The target is a nitroreductase family protein from Christensenella.

Target sequence: MKMKLEEAIEGRRSIRTLEKGEHIGRKKIEEILKVARHAPNSYNMQGSRVVVLFDGESDQFWDITRDELRKVTPPDGFARTEKKLDGFRSGNGTLLFYEDMDLVEQMKENFPLYADKFDHWAQQNNAIFQYAVWLELYANDIAASLQHYNPLVDDAVAKRWDIPDEWLMIAQMPFGKAAEEPAPRSFKPLDEIVRFYE

Starting nanobody, numbered sequentially along its chain: QVQLQESGGGLVQAGGSLRLSCAVSGSISSGMPMDWYRQAPGKQRELVASLETDGGTDYADSVKGRFTITRDNAKNTVYLQMNSLKPEDTAVYYCHAEEVITGETYIVYEYWGQGTQVTVSS

The two are predicted to dock like this:
Amino acid sequence: MKMKLEEAIEGRRSIRTLEKGEHIGRKKIEEILKVARHAPNSYNMQGSRVVVLFDGESDQFWDITRDELRKVTPPDGFARTEKKLDGFRSGNGTLLFYEDMDLVEQMKENFPLYADKFDHWAQQNNAIFQYAVWLELYANDIAASLQHYNPLVDDAVAKRWDIPDEWLMIAQMPFGKAAEEPAPRSFKPLDEIVRFYE
Amino acid sequence: QVQLQESGGGLVQAGGSLRLSCAVSGSISSGMPMDWYRQAPGKQRELVASLETDGGTDYADSVKGRFTITRDNAKNTVYLQMNSLKPEDTAVYYCHAEEVITGETYIVYEYWGQGTQVTVSS
Repeated sequence: MKMKLEEAIEGRRSIRTLEKGEHIGRKKIEEILKVARHAPNSYNMQGSRVVVLFDGESDQFWDITRDELRKVTPPDGFARTEKKLDGFRSGNGTLLFYEDMDLVEQMKENFPLYADKFDHWAQQNNAIFQYAVWLELYANDIAASLQHYNPLVDDAVAKRWDIPDEWLMIAQMPFGKAAEEPAPRSFKPLDEIVRFYE
Repeated sequence: QVQLQESGGGLVQAGGSLRLSCAVSGSISSGMPMDWYRQAPGKQRELVASLETDGGTDYADSVKGRFTITRDNAKNTVYLQMNSLKPEDTAVYYCHAEEVITGETYIVYEYWGQGTQVTVSS
């Protein structure tokens, strides 16, 4: 049954503590990505790239992340970090979001008057795509959160999954079945964020 | 630089309540993750409660339903409300903050308070 857009936007929350739900395989994620690739992007450059890690591959990503964090985190306070990572690791999988920076550099050459904008626009394009993916995951009863352990993990991840040198890691999205309630939510008054002119 | 100072510890009978305070000073963002840890004599320091940037909370299984972590951003203070206290809650309680700086490099800073003793008698 298809979810209404408003319902997805209002209902999607960051869920950091995950567990395995029903199997989520390649076919389900392909269906989600086929919808999400309709996200707009500047000049239709289509620079976003995704690595999808299922089950044990996802476990390895979070094990790598823990090992890299242990190198830079004082040992007495590491329990907080480890508990968060366990929450991500316990889900069905993890999406790794990248941008193809060779393509971004090509756009700078093709449109030199805007050369200093493309790095920023590439980040915006990726964020819109991430949100579209997140909405589709939620509409399919799949919980997720958005994480930014880059650039800490980039070299180790690139070595493990043979990531092209030109791909820049932007974010990571662990996904699975919700094992926590979402955090409390509040909104600024609308008149603080909107101005109308008629 | 961030400094943390705990207060509110003391002696309490089993079943009682205490509220610990952690005053935060220095250049700290209102959204910095904050935690409470505890350490009983001869034991490893353990995470008790966590408060995330977005207000999300998490607790050790041994204290779920009894302890509540909250933040008052206007006062730059984090609290640990401890209800239904048990003798096994006896420990030194530490306030902890973590600051992650990202950019060209990834850097984690940690800040600890001096600790406050909580003793729960039978």

Every structure and outcome here comes from computation rather than measurement.

Problem: The binder's Gly55, in CDR2, grazes the target's Ala183 and Pro184, while its Tyr106, in CDR3, nestles against the target's Leu69, Tyr149 and Leu152. Should the mutant with Gly55Leu and Tyr106Ile be considered a downgrade from the starting design?

Solution: Yes, a large predicted downgrade, with no reliable placement on the target. Isoleucine may be too short to replace the aromatic ring, or leucine may crowd a loop that had room for glycine; the paired edits cannot be separated. The starting design remains the current lead.

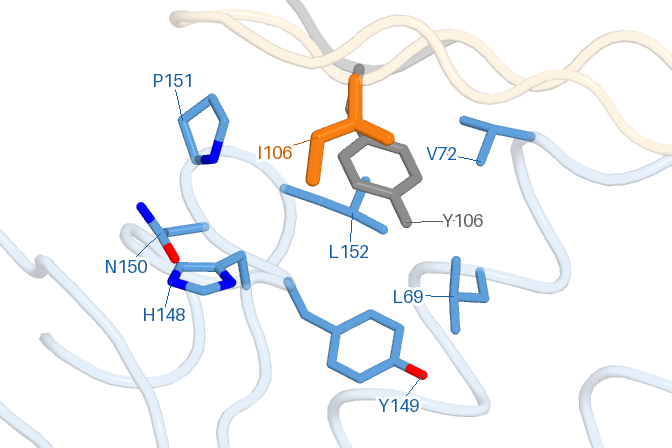
Tyr106Ile near the target's Leu69, Tyr149 and Leu152, laid onto the earlier pose, with the old side chain gray, the new one orange and target residues blue. Here and below, any dashes link polar atoms that lie close in one sampled model; only those that persist from model to model count as bonds in the text.

Problem: The binder's Val108, in CDR3, rests against the target's Val72 and Thr73. What is the expected binding consequence of Val108Leu?

Solution: Greatly reduced predicted binding, and no dependable pose. Leucine is still hydrophobic, but it is longer and branches farther from the backbone, so this spot probably demands a compact shape. Valine stays.

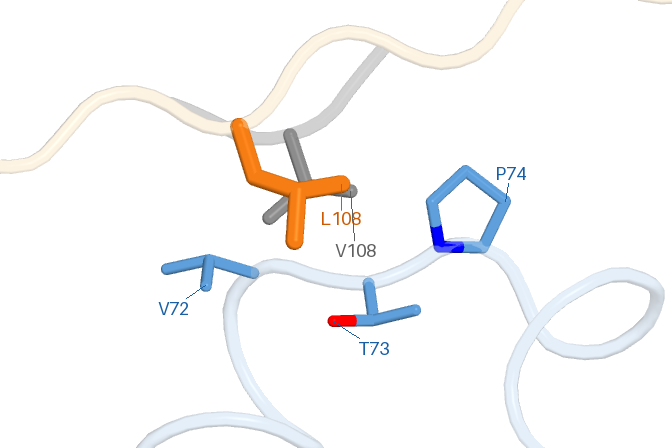
Val108Leu beside the target's Val72, Thr73 and Pro74.

Problem: The binder's Glu52, in CDR2, forms a salt bridge with the target's Arg80. Does Glu52Pro make this a weaker binder?

Solution: Yes, far weaker by prediction, and the model cannot place it with confidence. Proline removes the negative charge and restricts the backbone, either of which could unsettle the loop. The edit is dropped.

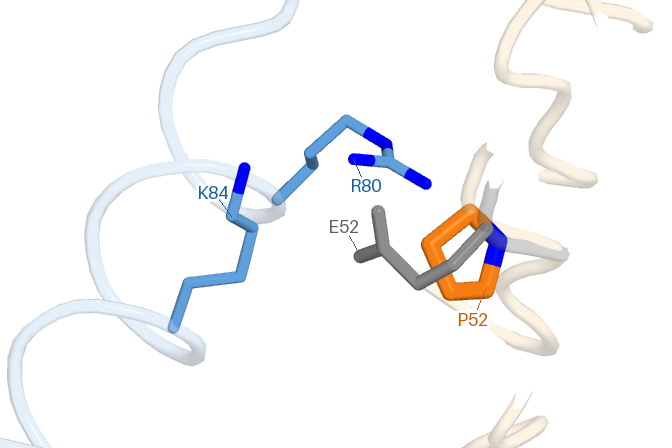
Glu52Pro, laid onto the earlier pose, with the target's Arg80 and Lys84.

Problem: The binder's Leu51, in CDR2, makes only glancing contact with the target's Arg80. If only mutants with improved predicted binding are worth keeping, does Leu51Thr qualify?

Solution: It doesn't; predicted binding falls sharply and no convincing pose emerges. So faint a contact hardly explains this, though leucine may support the loop from within the nanobody. The current lead stands.

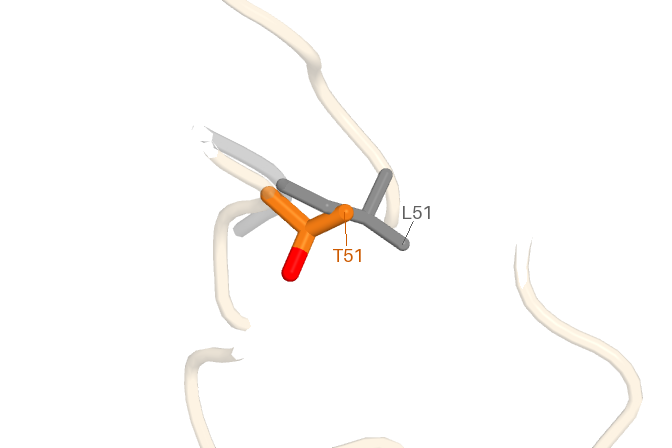
Leu51Thr, with no target residue close enough to be drawn.

Problem: In CDR2, the binder's Glu52 and Asp54 form salt bridges with the target's Arg80 and Arg16, respectively. Would Glu52Arg together with Asp54Leu disrupt binding?

Solution: Yes, predicted binding is severely disrupted, leaving the pose uncertain. Both negative charges disappear and a positive one arrives beside the target's arginines. That mismatch is a likely cause, although neither edit can be blamed individually. Neither is kept.

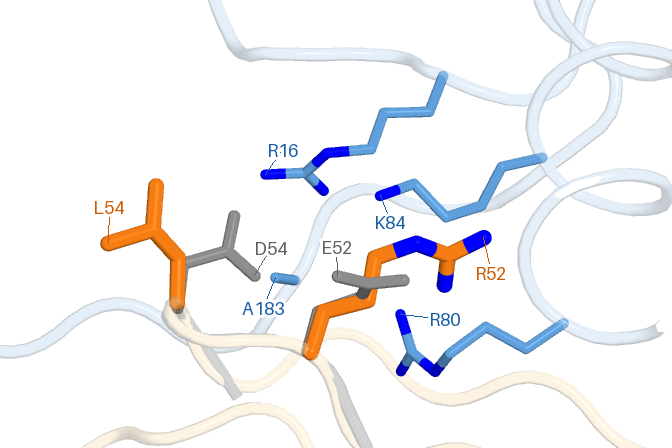
Glu52Arg and Asp54Leu, laid onto the earlier pose, with the target's Arg16, Arg80, Lys84 and Ala183.

Problem: The binder's Pro33, in CDR1, just brushes the target's Arg80. Should Pro33Leu count as a downgrade from the current lead?

Solution: Yes, a steep computed downgrade, without a trustworthy pose. Leucine may be too bulky for the space beside that arginine. The current lead is unchanged.

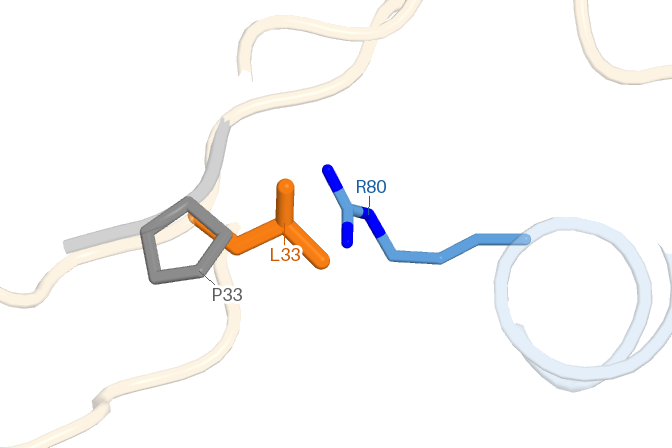
Pro33Leu, laid onto the earlier pose, beside the target's Arg80.

Problem: The binder's Pro33 still lies at the edge of the target's Arg80. How would you summarise the expected effect of Pro33Ala on binding?

Solution: Enhanced predicted binding. Alanine touches Arg80 just as lightly, but the binder's Glu52 gains a salt bridge to the target's Lys84, while the binder's Tyr37 stops pressing against the target's Gly77. Given the leucine result, small size probably matters, perhaps by letting nearby side chains settle. This mutant becomes the current lead.

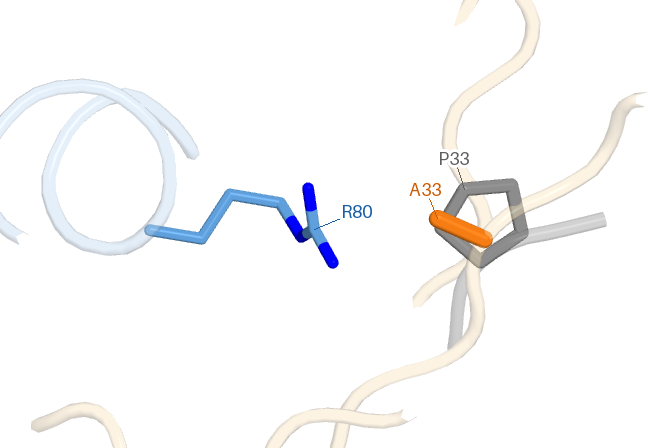
Pro33Ala beside the target's Arg80.

Problem: The binder's Glu98, in CDR3, lies against the target's Arg80 and forms a salt bridge with it. Can you tell whether Glu98Leu weakens binding?

Solution: Not weaker; stronger, in fact, according to the prediction. Leucine gives up the salt bridge but stays against Arg80. The binder's Tyr37 regains its packing with the target's Gly77, and the binder's Glu110 picks up a hydrogen bond to that glycine's backbone. With the binder's Asp35 and Glu52 already pairing with Arg80, a nonpolar neighbour for the arginine's carbon chain may be more useful than another acid. The edit joins the current lead.

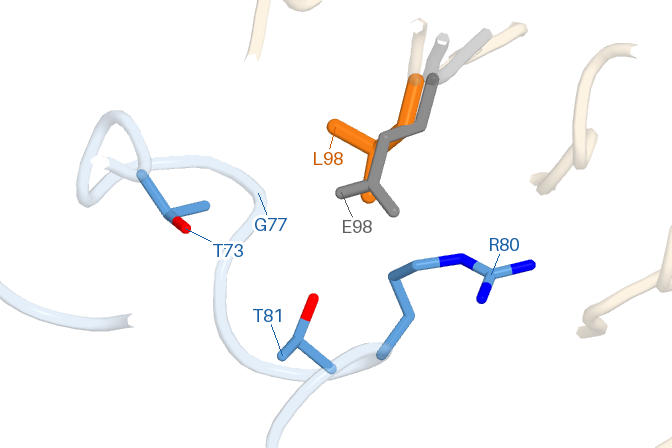
Glu98Leu among the target's Thr73, Gly77, Arg80 and Thr81.

Problem: In CDR2, the binder's Asp54 makes a salt bridge to the target's Arg16, and its Gly56 skims the target's Arg16 and Ala183. Suppose the budget covers only predicted improvements. Does Asp54Lys with Gly56Ala qualify?

Solution: It doesn't; computed binding drops steeply, and the nanobody finds no credible pose. Lysine plausibly repels Arg16, and alanine may hinder a turn that glycine allows, but their shares are unknown. Both edits are discarded.

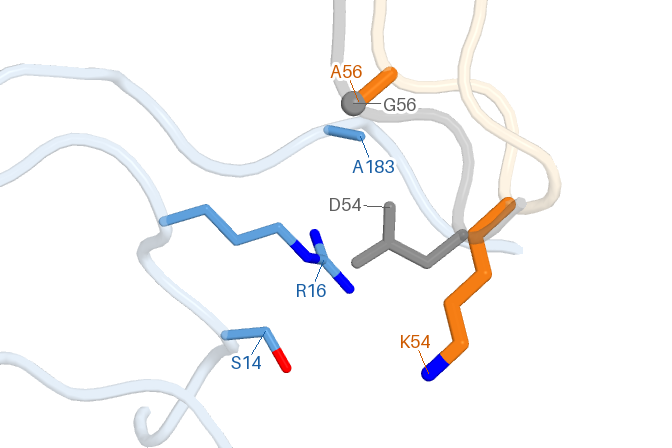
Asp54Lys and Gly56Ala near the target's Ser14, Arg16 and Ala183.

Problem: Neither the binder's Ser29, in CDR1, nor its Glu104, in CDR3, has a lasting contact with the target. Would Ser29Thr with Glu104Thr disrupt binding?

Solution: No, the pair enhances predicted binding. Thr29 remains out of steady contact, Thr104 lightly touches the target's Pro151, and the binder's Val108 loses its contact with the target's Thr73. These shifts do not explain the gain, and neither edit can take the credit alone. Both enter the current lead.

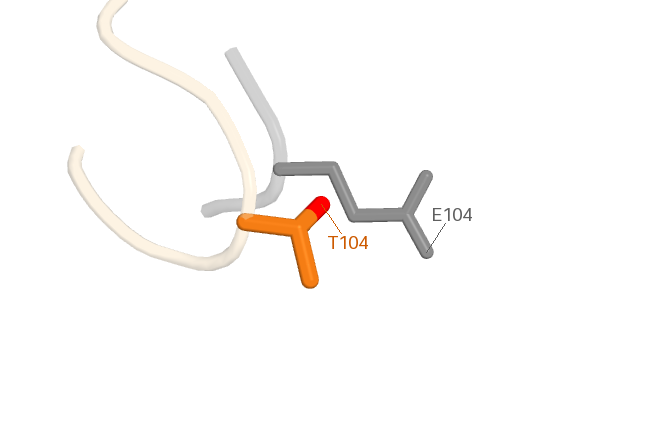
Glu104Thr, with no target residue close enough to be drawn.

Problem: The binder's Asp58, in CDR2, sits against the target's Lys83 and forms a salt bridge with it. Is the Asp58Gly mutant a downgrade from the current lead?

Solution: Yes, a clear predicted downgrade, though milder than the earlier losses. Glycine keeps no steady target contact, so the missing charge pair and packing are the likely cost. Aspartate stays.

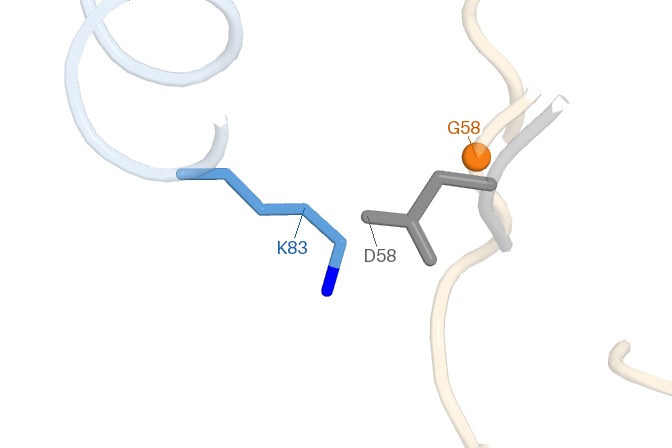
Asp58Gly beside the target's Lys83.

Problem: The binder's Ile107, in CDR3, lies between Tyr106 and Val108 but has no regular contact with the target. What does Ile107Thr mean for predicted binding?

Solution: Essentially unaltered predicted binding. Threonine also makes no lasting contact, so this side chain probably points away from the interface, where a similarly branched polar residue is tolerated. The current lead keeps isoleucine.

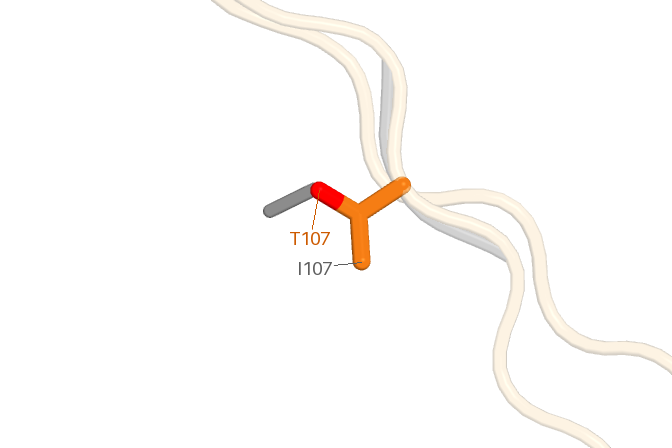
Ile107Thr, with no target residue close enough to be drawn.

Problem: The binder's Asp35, in CDR1, meets the target's Arg80 through both packing and a salt bridge. Does Asp35Val make the nanobody a weaker binder?

Solution: Yes, much weaker as modelled, with no secure pose. Valine cannot pair with the arginine's charge. Although a hydrophobic replacement helps at binder position 98, the acid here seems to be a partner Arg80 needs. The edit is set aside.

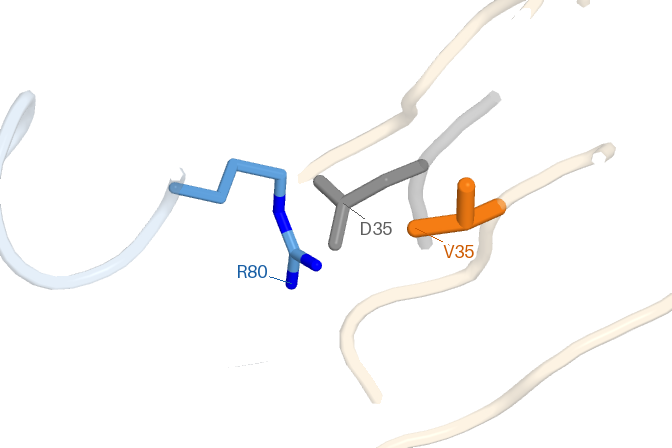
Asp35Val beside the target's Arg80.

Problem: The ring of the binder's Tyr106 lies among the target's Leu69, Tyr149 and Leu152. If a mutant must improve predicted binding to earn its place, does Tyr106Arg qualify?

Solution: It doesn't; predicted binding goes far down, and the pose becomes unreliable. A flexible, charged side chain probably suits this hydrophobic patch poorly. Together with the earlier mutant containing isoleucine, this is consistent with a preference for a broad aromatic ring. Tyrosine is retained.

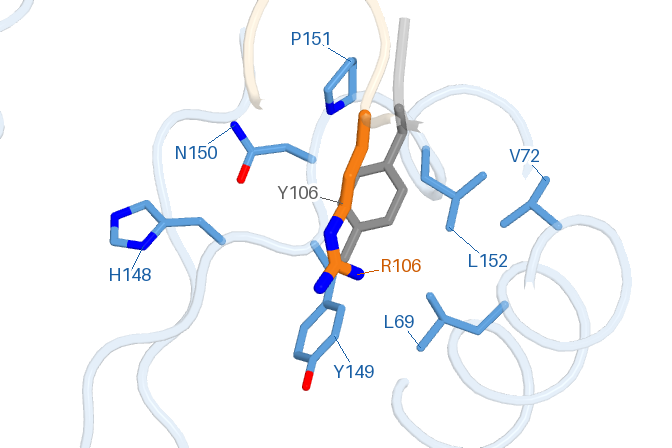
Tyr106Arg with nearby target residues, including Leu69, Val72, Tyr149 and Leu152.

Problem: The binder's Asp54 pairs its negative charge with the target's Arg16. Would Asp54Ser, on its own, disrupt binding?

Solution: Yes, the predicted disruption is large. Serine forms a hydrogen bond to Arg16, but a neutral hydroxyl apparently cannot stand in for the salt bridge. The current lead keeps aspartate.

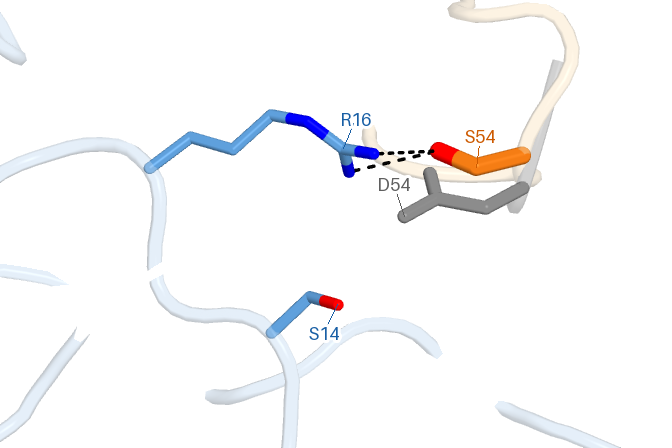
Asp54Ser near the target's Ser14 and Arg16.

Problem: Start again from the binder's Asp54 and its salt bridge to the target's Arg16. Should Asp54Trp be considered a downgrade from the current lead?

Solution: Yes, a major predicted downgrade. Tryptophan leans against Arg16, while the binder's Glu52 loses its packing with the target's Lys84. Every replacement tried at position 54 removes the negative charge and comes with a large loss, suggesting that charge matters more than added surface. The edit is not kept.

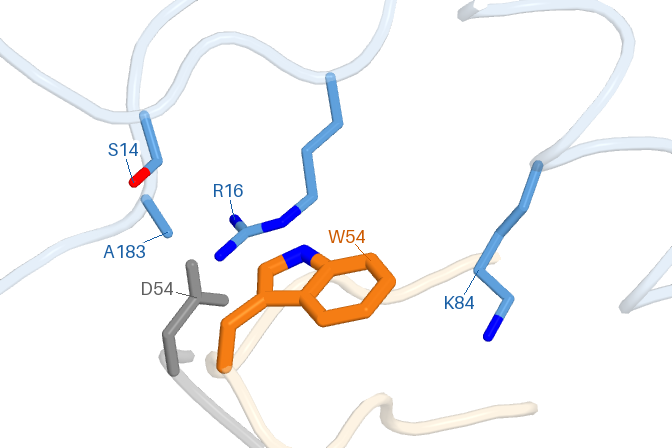
Asp54Trp among the target's Ser14, Arg16, Lys84 and Ala183.

The best design overall carries Ser29Thr, Pro33Ala, Glu98Leu and Glu104Thr. Its predicted binding is far better than that of the starting nanobody, and its interface is modelled with confidence.

Final sequence: QVQLQESGGGLVQAGGSLRLSCAVSGSITSGMAMDWYRQAPGKQRELVASLETDGGTDYADSVKGRFTITRDNAKNTVYLQMNSLKPEDTAVYYCHALEVITGTTYIVYEYWGQGTQVTVSS

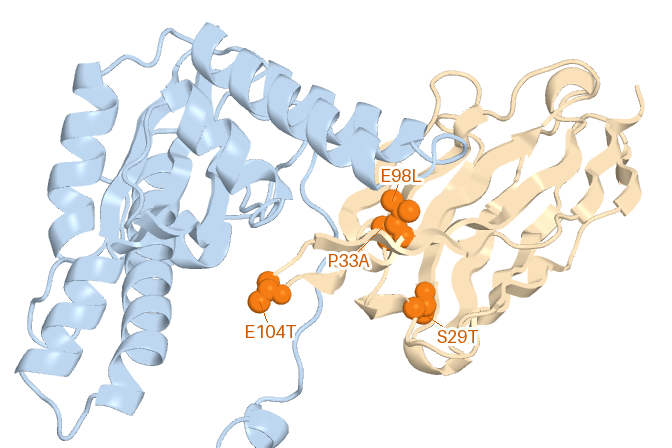
The whole final complex, with the target pale blue, the binder pale orange and side chains that differ from the start as orange spheres.

The predictions favor a binder that answers the target's positive charges with well-placed acids. The binder's Asp35 pairs with the target's Arg80, Glu52 with Arg80 and Lys84, Asp54 with Arg16, and Asp58 with Lys83. Next to Arg80, however, leucine is preferred to glutamate at binder position 98, and a small alanine suits position 33.

They also favor closely fitted nonpolar contacts from CDR3: the binder's aromatic Tyr106 against the target's Leu69, Tyr149 and Leu152, and its compact Val108 against the target's Val72. The binder's Tyr37, Leu47, Glu110 and Trp112 cover the target stretch from Pro74 to Arg80, its Tyr59 backbone hydrogen-bonds to the target's Lys83, and its Thr102 meets the target's Pro151, though no mutant tests these positions. The threonines at binder positions 29 and 104 are supported only as a pair, while position 107 tolerates either isoleucine or threonine.

The predictions argue against removing the acids at binder positions 35, 52, 54 and 58, placing leucine at 33 or 108, putting a positive charge at 106, or trading Leu51 for threonine, however little that leucine touches the target.